Mutating a minibinder against a DUF2478 domain-containing protein

Our target is a DUF2478 domain-containing protein from Pseudomonadota.

The target sequence: MTNHSSSDPEIRLAGAFYVSGKHKLELLRSFADKVAANGWCVGGVVQEVLRDEDGKAIGLDGIALDTGERFAINRPTKENRLNKTCSLDISALADASSAVDRAIRAGVDLIVIEKFGEQEQQGDGLASDILHAVSEGIPTLVAVPEAVRDQWNEFSGRLGQDLGFSASSFSDWWESVKPDRL

The starting binder: ARRERIKYLKLYIETVRRQIAREEARFGREVAEHGISERLTRDHGERMRFLERYLREAEEALREAER

Backbone model:
Amino acid sequence: MTNHSSSDPEIRLAGAFYVSGKHKLELLRSFADKVAANGWCVGGVVQEVLRDEDGKAIGLDGIALDTGERFAINRPTKENRLNKTCSLDISALADASSAVDRAIRAGVDLIVIEKFGEQEQQGDGLASDILHAVSEGIPTLVAVPEAVRDQWNEFSGRLGQDLGFSASSFSDWWESVKPDRL
Amino acid sequence: ARRERIKYLKLYIETVRRQIAREEARFGREVAEHGISERLTRDHGERMRFLERYLREAEEALREAER
Repeated sequence: MTNHSSSDPEIRLAGAFYVSGKHKLELLRSFADKVAANGWCVGGVVQEVLRDEDGKAIGLDGIALDTGERFAINRPTKENRLNKTCSLDISALADASSAVDRAIRAGVDLIVIEKFGEQEQQGDGLASDILHAVSEGIPTLVAVPEAVRDQWNEFSGRLGQDLGFSASSFSDWWESVKPDRL
Repeated sequence: ARRERIKYLKLYIETVRRQIAREEARFGREVAEHGISERLTRDHGERMRFLERYLREAEEALREAER
């Protein structure tokens, strides 16, 4: 347990602050995969930069963590259906907001969001989905650029827990907020 | 506690209301610049349906939490 936010059973939001070029955002997906491998239901959306043979970025996909569905953030719409992580209710068309809503309604144990980006900073994109997940009491971990820490604190009402961007920080936080298994 | 959940519900409601206002403005700009179309109208309608559902559900949850 680190601070006030982690000891309050109704406040289960964490902002994991990263610096571009210093931290690897893939660490967030690796953490989500480890939680799922331990038998927890994990939802949310992470991103994958698509690159050509020279390493040049050519697109951006969102990936739904509960289904593995991919959606083209910077390309024409693509639909990928995957059954299985915890429970399955696969819809015909997924986007990032719909994927988070589905996970919330399915009652997943953890929601992971990459990231509090330009859309969310303006109150668009996944902004309302983050607040919805937290209001339902679902542990929610969001990657947040360090440069916009003040915007994040305003967005979260200063009720979230601040984390460093590391596997140990994510794991310690998860141990403090994970649901009871009955 | 209950007070903290109420704070998050209020933030959620405010955020959704702003998203509704921004979507209405976006739709108005697109119609003014490019004319109305079936695709533009469908996309706007789908977005508004989601936002209005979120708003109704959040307002209900807030009423229940404040009882």

Every structure here is predicted, and every verdict on binding is computed from those structures rather than measured.

We begin by changing tyrosine 12 to methionine in the binder's first helix. The tyrosine rests against the target's Ser128, Leu131 and His132 and hydrogen-bonds to that histidine. Here's my read on this mutation: probably a loss in predicted affinity, so the starting design remains our baseline. The model cannot place the variant with confidence. A flexible methionine may offer too little in exchange for the ring and its hydrogen bond.

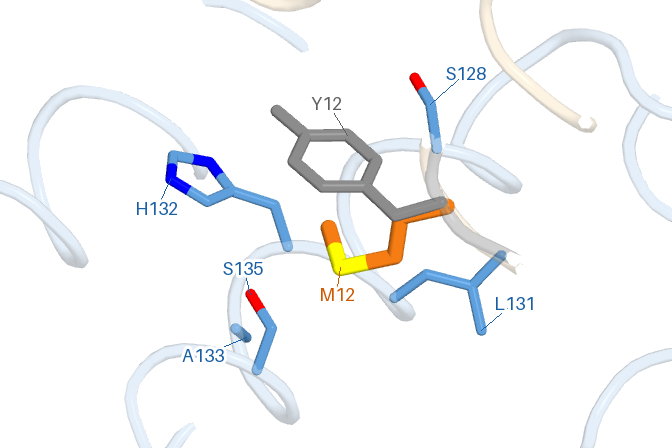
Tyrosine 12 to methionine, laid onto the baseline pose, with the old side chain gray, the new one orange and the target's Ser128, Leu131 and His132 blue. Throughout, dashed lines are the polar contacts of just the one model drawn; a bond that most other predictions lack is treated as absent in the text.

Next we change tyrosine 8 to alanine, tyrosine 12 to leucine and glutamine 19 to glutamate. Along the same helix as Tyr12, Tyr8 covers the target's Leu13, Leu131, Val134 and Leu159, while Gln19 hydrogen-bonds to its Gly123 backbone and Ser128. As a result of these mutations, predicted affinity decreases sharply, and we drop them. No reliable pose emerges. Both packing and hydrogen bonding may suffer, but we cannot divide the blame.

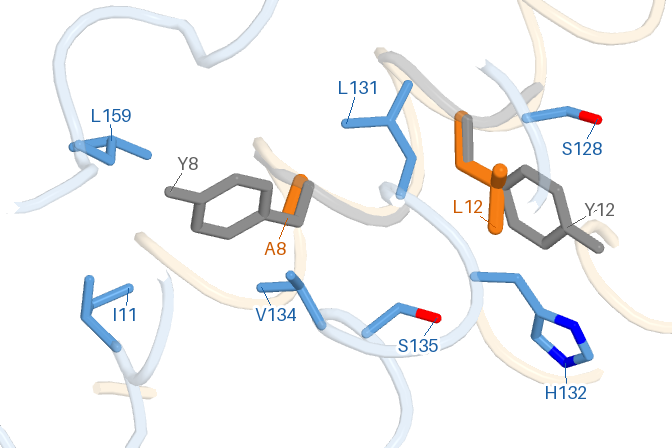
Tyrosine 8 to alanine and tyrosine 12 to leucine, laid onto the baseline pose, with the target's Leu131, His132, Val134 and Leu159.

On the binder's second helix, we change arginine 53 to aspartate. The arginine forms a salt bridge with the target's Asp101 but also lies near its positive Arg105. Predicted affinity following this mutation, with the baseline as reference, increases, and we keep it. Asp53 makes no lasting contact with the target, and the binder's Gln19 stops packing against Gly123. Relief of repulsion from Arg105 might help, though the contacts alone don't explain the gain.

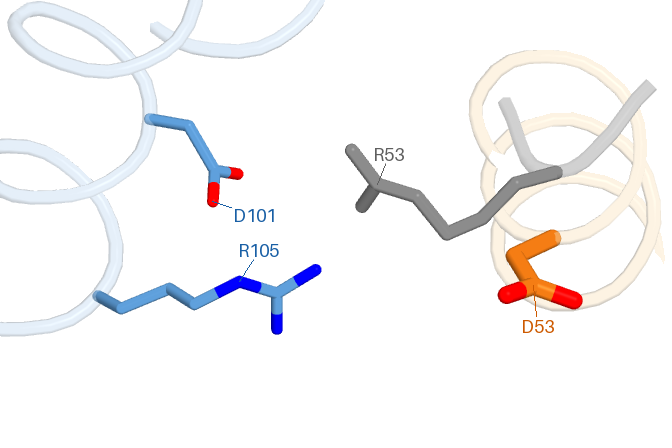
Arginine 53 to aspartate, with the target's Asp101 and Arg105.

Now we try tyrosine 12 to leucine alone, replacing the ring that lies against the target's Ser128, Leu131 and His132. My read is that this is probably a large loss in predicted affinity, so the tyrosine stays. The variant's position on the target is uncertain. Leucine cannot hydrogen-bond to His132, and in this design its packing apparently cannot compensate.

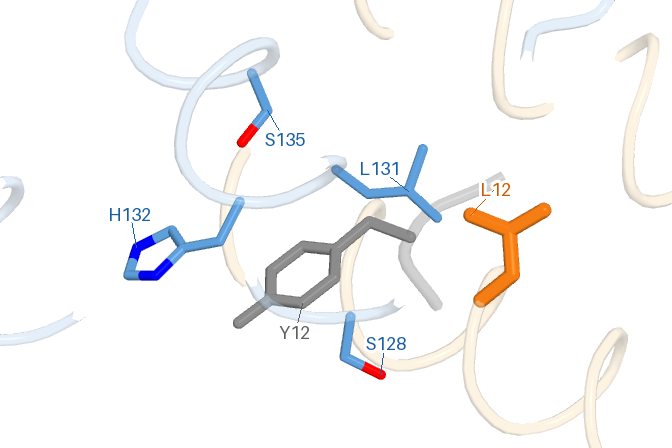
Tyrosine 12 to leucine, with the target's Ser128, Leu131 and His132.

One residue over, we change leucine 11 to lysine. The leucine packs against the target's Leu131. As a result, modelled affinity falls steeply, and the baseline stands. There is no trustworthy pose to inspect, but the likely problem is that we have put a charge against a hydrophobic surface, where it would have to give up water with little in return.

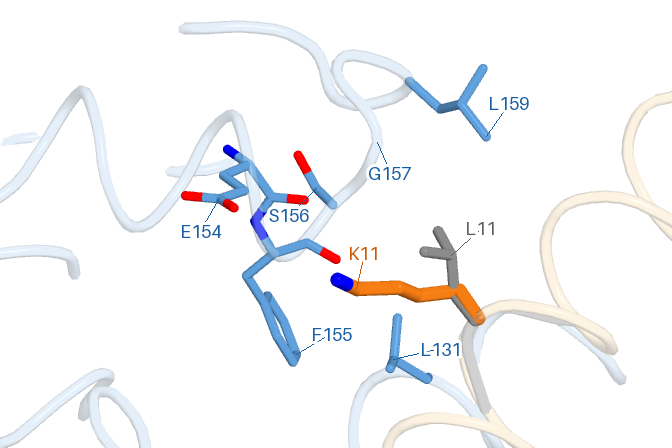
Leucine 11 to lysine, laid onto the baseline pose, with the target's Leu131, Phe155 and Leu159.

We then change tyrosine 12 to phenylalanine, removing just the hydroxyl from the residue that hydrogen-bonds to the target's His132. Against the baseline, predicted affinity decreases greatly, and we discard the mutation. The model finds no convincing placement. Since the ring is still there, I infer that this version of the binder depends on the hydroxyl.

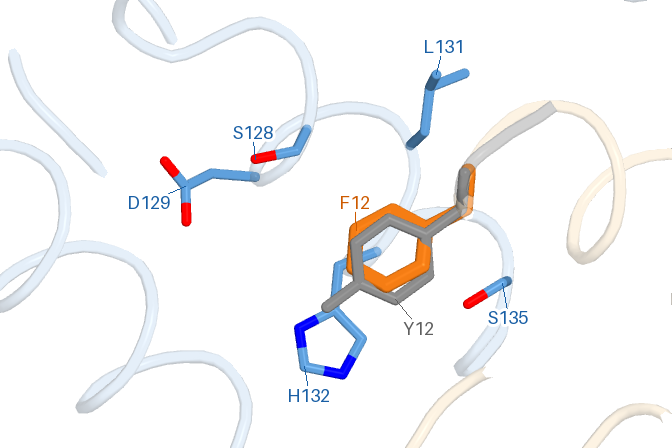
Tyrosine 12 to phenylalanine, laid onto the baseline pose, with the target's Ser128, Leu131 and His132.

This step combines tyrosine 8 to leucine, glutamine 19 to glutamate and tyrosine 54 to tryptophan. Tyr8 sits on the target's hydrophobic patch around Val134, Gln19 bonds to its Gly123 and Ser128, and Tyr54, on the second helix, packs and hydrogen-bonds against its Asp101. Here's my read: probably a large loss in predicted affinity, so none is kept. The pose is unreliable. Glutamate cannot donate a hydrogen bond to a backbone carbonyl as glutamine can, but either other mutation could also be responsible.

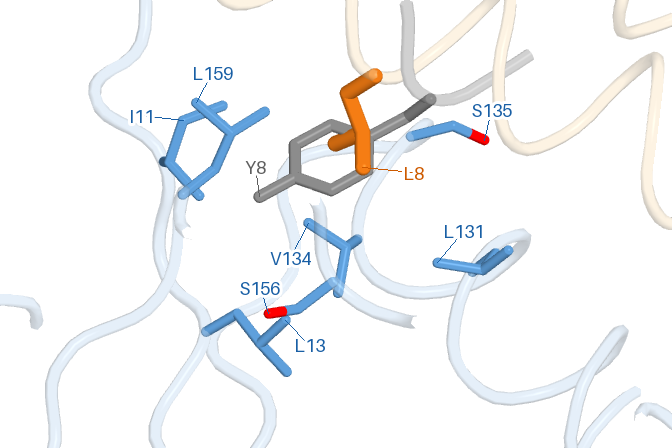
Tyrosine 8 to leucine, with the target's Ile11, Leu13, Val134 and Leu159.

Next comes tyrosine 54 to arginine, replacing the side chain that rests on and hydrogen-bonds to the target's Asp101. As a result of this mutation, predicted affinity increases greatly, and we have a new baseline. Arg54 forms salt bridges with the target's Asp101 and Asp129 and a hydrogen bond with its Ser128. Elsewhere, the binder's Lys7, Arg22 and Phe50 gain packing against Gly157, Gln122 and Ser98, respectively. A long, positive side chain seems well suited to linking these acidic residues on separate target helices.

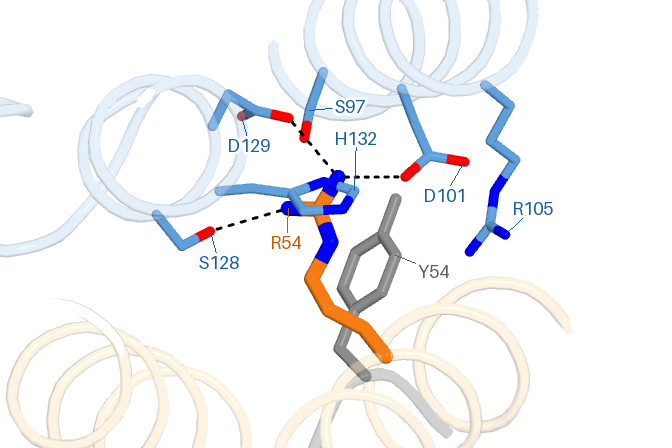
Tyrosine 54 to arginine, with the target's Asp101, Ser128 and Asp129.

Now we change arginine 5 to lysine, arginine 22 to tyrosine and arginine 54 to methionine. At opposite ends of the first helix, Arg5 touches the target's Pro9 and Ser135 backbone, and Arg22 its Gln122 and Asp124. Arg54 holds the aspartates we just met. Predicted affinity, with the baseline as reference, drops steeply, and all the arginines stay. No dependable pose appears. Removing the salt bridges at binder positions 22 and 54 is a plausible cause, although no mutation is isolated.

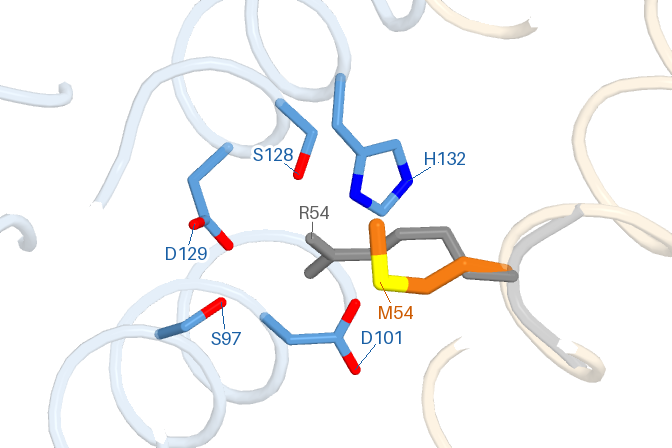
Arginine 54 to methionine, laid onto the baseline pose, with the target's Asp101, Ser128 and Asp129.

We turn to glutamine 19 to tyrosine. The glutamine hydrogen-bonds to the target's Gly123 backbone and Ser128. My read on this one is probably a large loss in predicted affinity, and we keep the glutamine. The model cannot settle the variant on the target. A bulky ring probably cannot reproduce the amide's hydrogen bonds beside this loop.

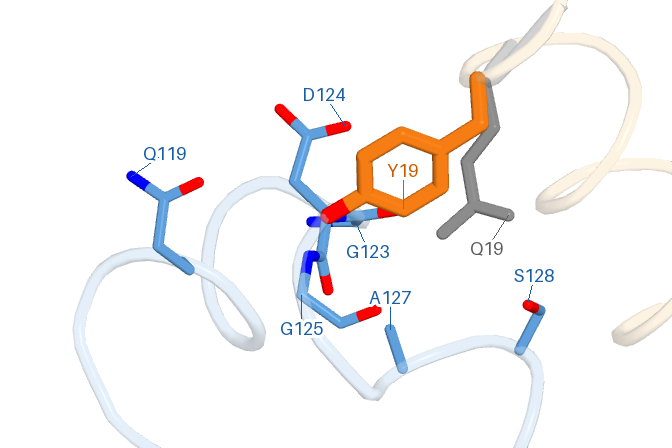
Glutamine 19 to tyrosine, laid onto the baseline pose, with the target's Gly123, Asp124 and Ser128.

Then we change tyrosine 12 to alanine, at the position facing the target's Ser128, Leu131 and His132. As a result, computed affinity decreases sharply, and the baseline is unchanged. Ala12 reaches only Leu131, and the binder's Phe50 loses contact with Ser98. A methyl group appears too small to fill this site.

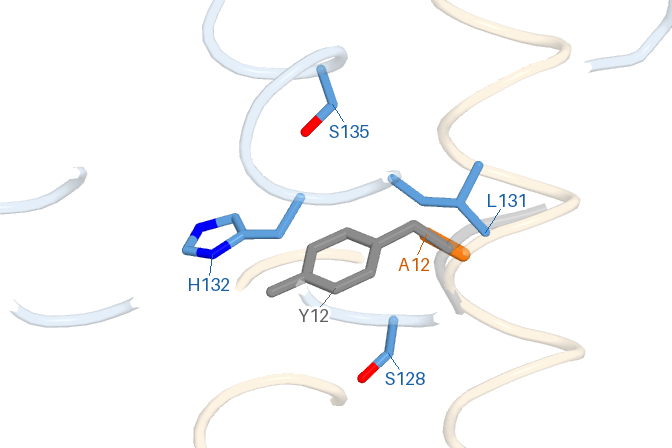
Tyrosine 12 to alanine, with the target's Ser128, Leu131 and His132.

We revisit tyrosine 12 to leucine on the current baseline, where the tyrosine still packs on those same target residues and bonds to His132. Predicted affinity following the mutation increases, and we carry it forward. Leu12 preserves the packing against Ser128, Leu131 and His132 without the hydrogen bond. The binder's Arg54 gains packing on Asp129 and its Tyr8 on Ser135, while its Arg5 and Lys7 lose contact with Pro9 and Gly157.

Notice that this same mutation, made alone, fared badly earlier, and the only difference in the sequence is Arg54. I infer that with arginine anchoring the neighboring surface, the tyrosine's hydrogen bond becomes dispensable, provided enough bulk remains.

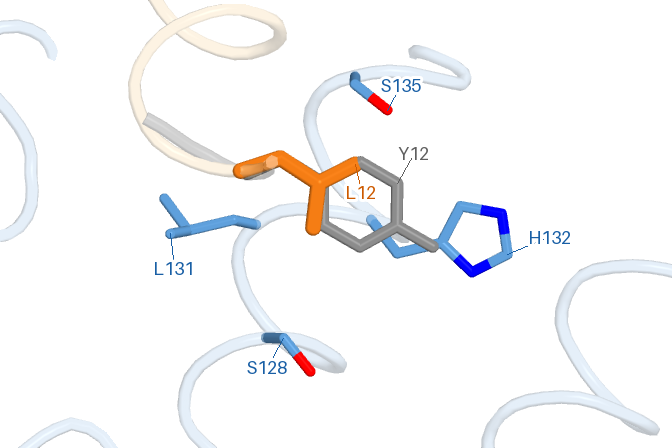
Tyrosine 12 to leucine, with the target's Ser128, Leu131, His132 and Ser135.

We also revisit glutamine 19 to tyrosine, with the glutamine still bonded to the target's Gly123 and Ser128. Here's my read: probably another large loss in predicted affinity, so we set it aside. Again the placement is uncertain. The same result on both backgrounds suggests that this site needs the amide's shape or its hydrogen bonds.

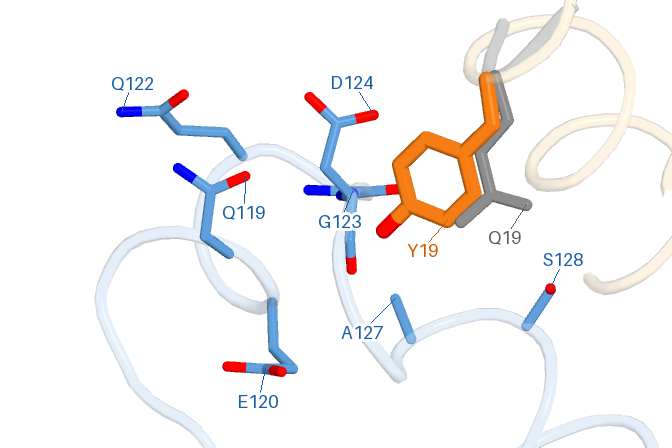
Glutamine 19 to tyrosine, laid onto the baseline pose, with the target's Gln122, Gly123 and Ser128.

Our next step changes tyrosine 8 to alanine, threonine 15 to phenylalanine and glutamine 19 to serine. Tyr8 lies against the target's Ile11, Leu13, Val134, Ser135 and Leu159, Thr15 against its Ala127, Ser128 and Leu131, and Gln19 bonds to Gly123 and Ser128. As a result of these mutations, predicted affinity falls greatly, and we keep none. Ala8 touches only Ser135, Ser19 merely grazes Gly123, and the binder's Phe50 leaves Ser98. Phe15 reaches the target's Gly123, Leu131 and Phe155. The shortened side chains may cost more than the ring supplies, or the ring itself may fit poorly.

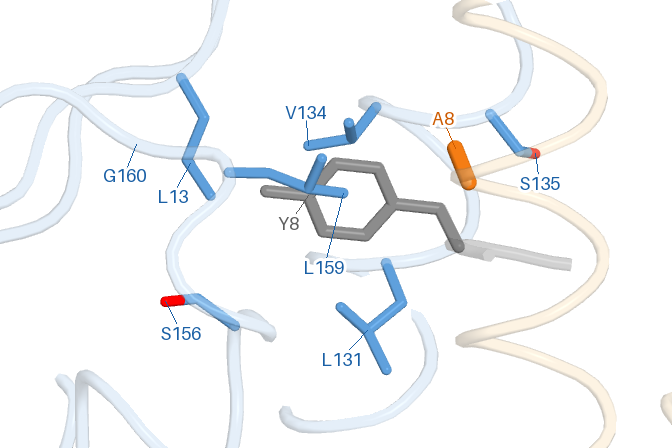
Tyrosine 8 to alanine, with the target's Leu13, Val134, Ser135 and Leu159.

Now we change glutamate 4 to lysine, tyrosine 8 to valine and aspartate 53 to arginine. Glu4 only brushes the target's Ile11 and Leu159, Tyr8 covers the hydrophobic patch, and Asp53 has no stable partner. Measured against nothing but the baseline's prediction, affinity is expected to increase, and we keep all three. Lys4 packs on the target's Leu159, and Val8 on its Ile11, Val134 and Ser135. The binder's Ala1, Arg5 and Lys7 gain contacts with Glu10, Pro9 and Gly157, though its Thr15 loses Leu131.

Arg53 is back near the target's Arg105, so that repulsion is evidently tolerable here. Valine may let the start of the helix settle closer, and lysine may suit the nearby acidic loop, but we cannot credit any one mutation.

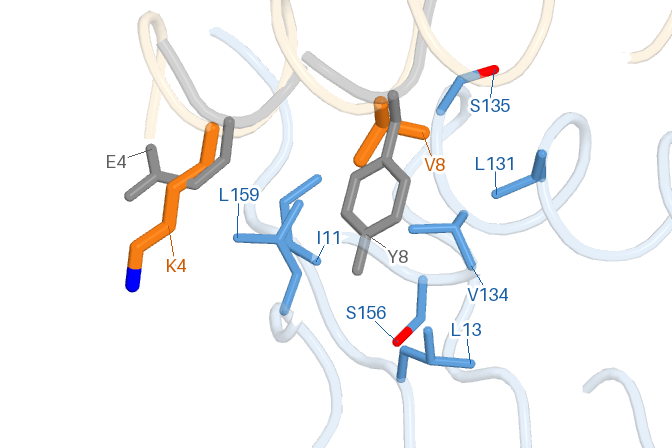
Tyrosine 8 to valine and glutamate 4 to lysine, with the target's Ile11, Val134, Ser135 and Leu159.

We try arginine 5 to valine. The arginine packs on the target's Pro9 and hydrogen-bonds to its Ser135 backbone. My read is probably no real difference in predicted affinity, so the baseline stays. Val5 makes only glancing contact with the target's Ile11, which the binder's Lys4 now packs against. The arginine's contacts seem to contribute little, or to be easily replaced.

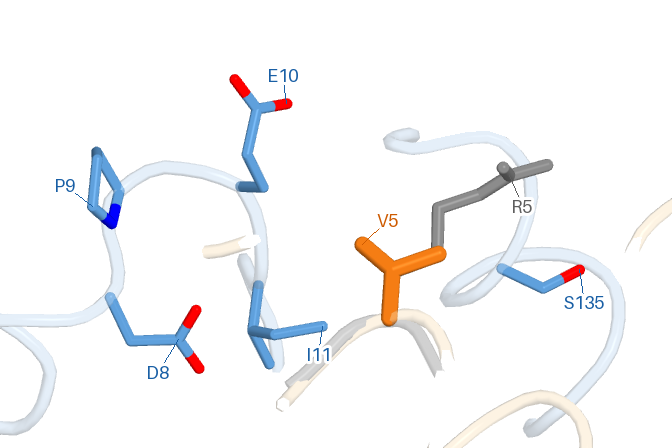
Arginine 5 to valine, with the target's Pro9, Ile11 and Ser135.

We then change arginine 5 to histidine, again replacing the residue that meets the target's Pro9 and Ser135. As a result, predicted affinity holds, and we retain the arginine. His5 keeps the Pro9 contact and the backbone hydrogen bond and adds packing on Ser135, while the binder's Leu9 loses its own contact there. This position at the edge of the interface appears tolerant.

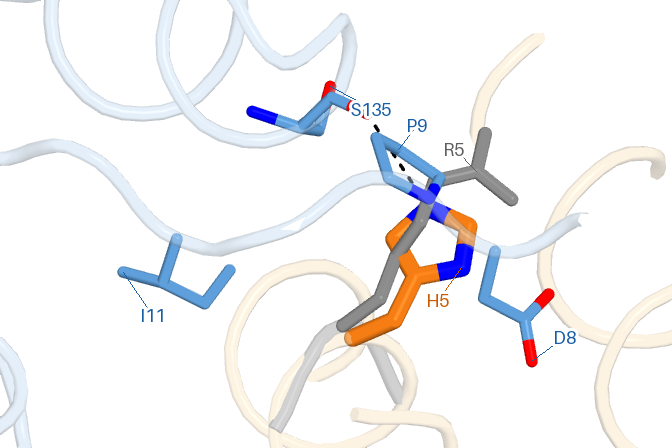
Arginine 5 to histidine, with the target's Pro9, Ile11 and Ser135.

Our best design therefore differs from the start by Lys4, Val8, Leu12 and Arg54, with position 53 back at its original arginine. It is predicted to bind far better, and the model is confident in its interface.

The final sequence: ARRKRIKVLKLLIETVRRQIAREEARFGREVAEHGISERLTRDHGERMRFLERRLREAEEALREAER

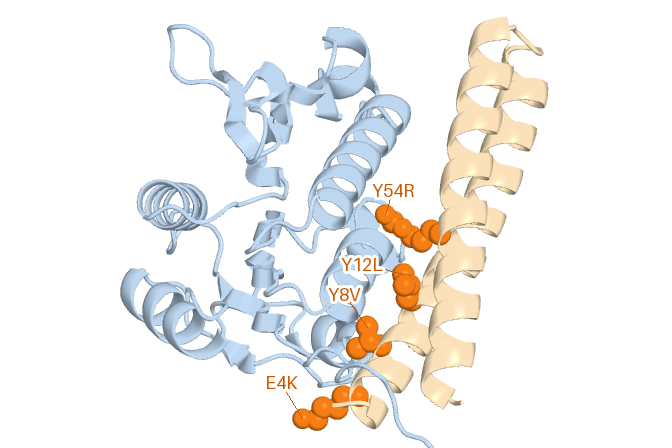
The whole final complex, with the target pale blue, the binder pale orange and the side chains that differ from the start as orange spheres.

So what does this target want? The predictions most clearly favor arginine at binder position 54, reaching the target's Asp101 and Asp129. Along the first helix they favor hydrophobic side chains: leucine at 11 against the target's Leu131, leucine at 12 against its Leu131 and His132, and valine at 8 near its Ile11 and Val134. Leucine at 12 is favored only with Arg54 present, and without it tyrosine does best. Valine at 8 and lysine at 4 are supported only as part of a combination.

The predictions also favor keeping glutamine at 19 to hydrogen-bond with the target's Gly123 and Ser128. The binder's Arg22, Phe50 and Glu57 add contacts but were never tested alone. Position 5 is forgiving, and the preferred charge at 53 remains unsettled. What the predictions warn against is a lysine at 11, an alanine at 12, a tyrosine at 19, and assuming that a mutation will behave the same way once its neighbors have changed.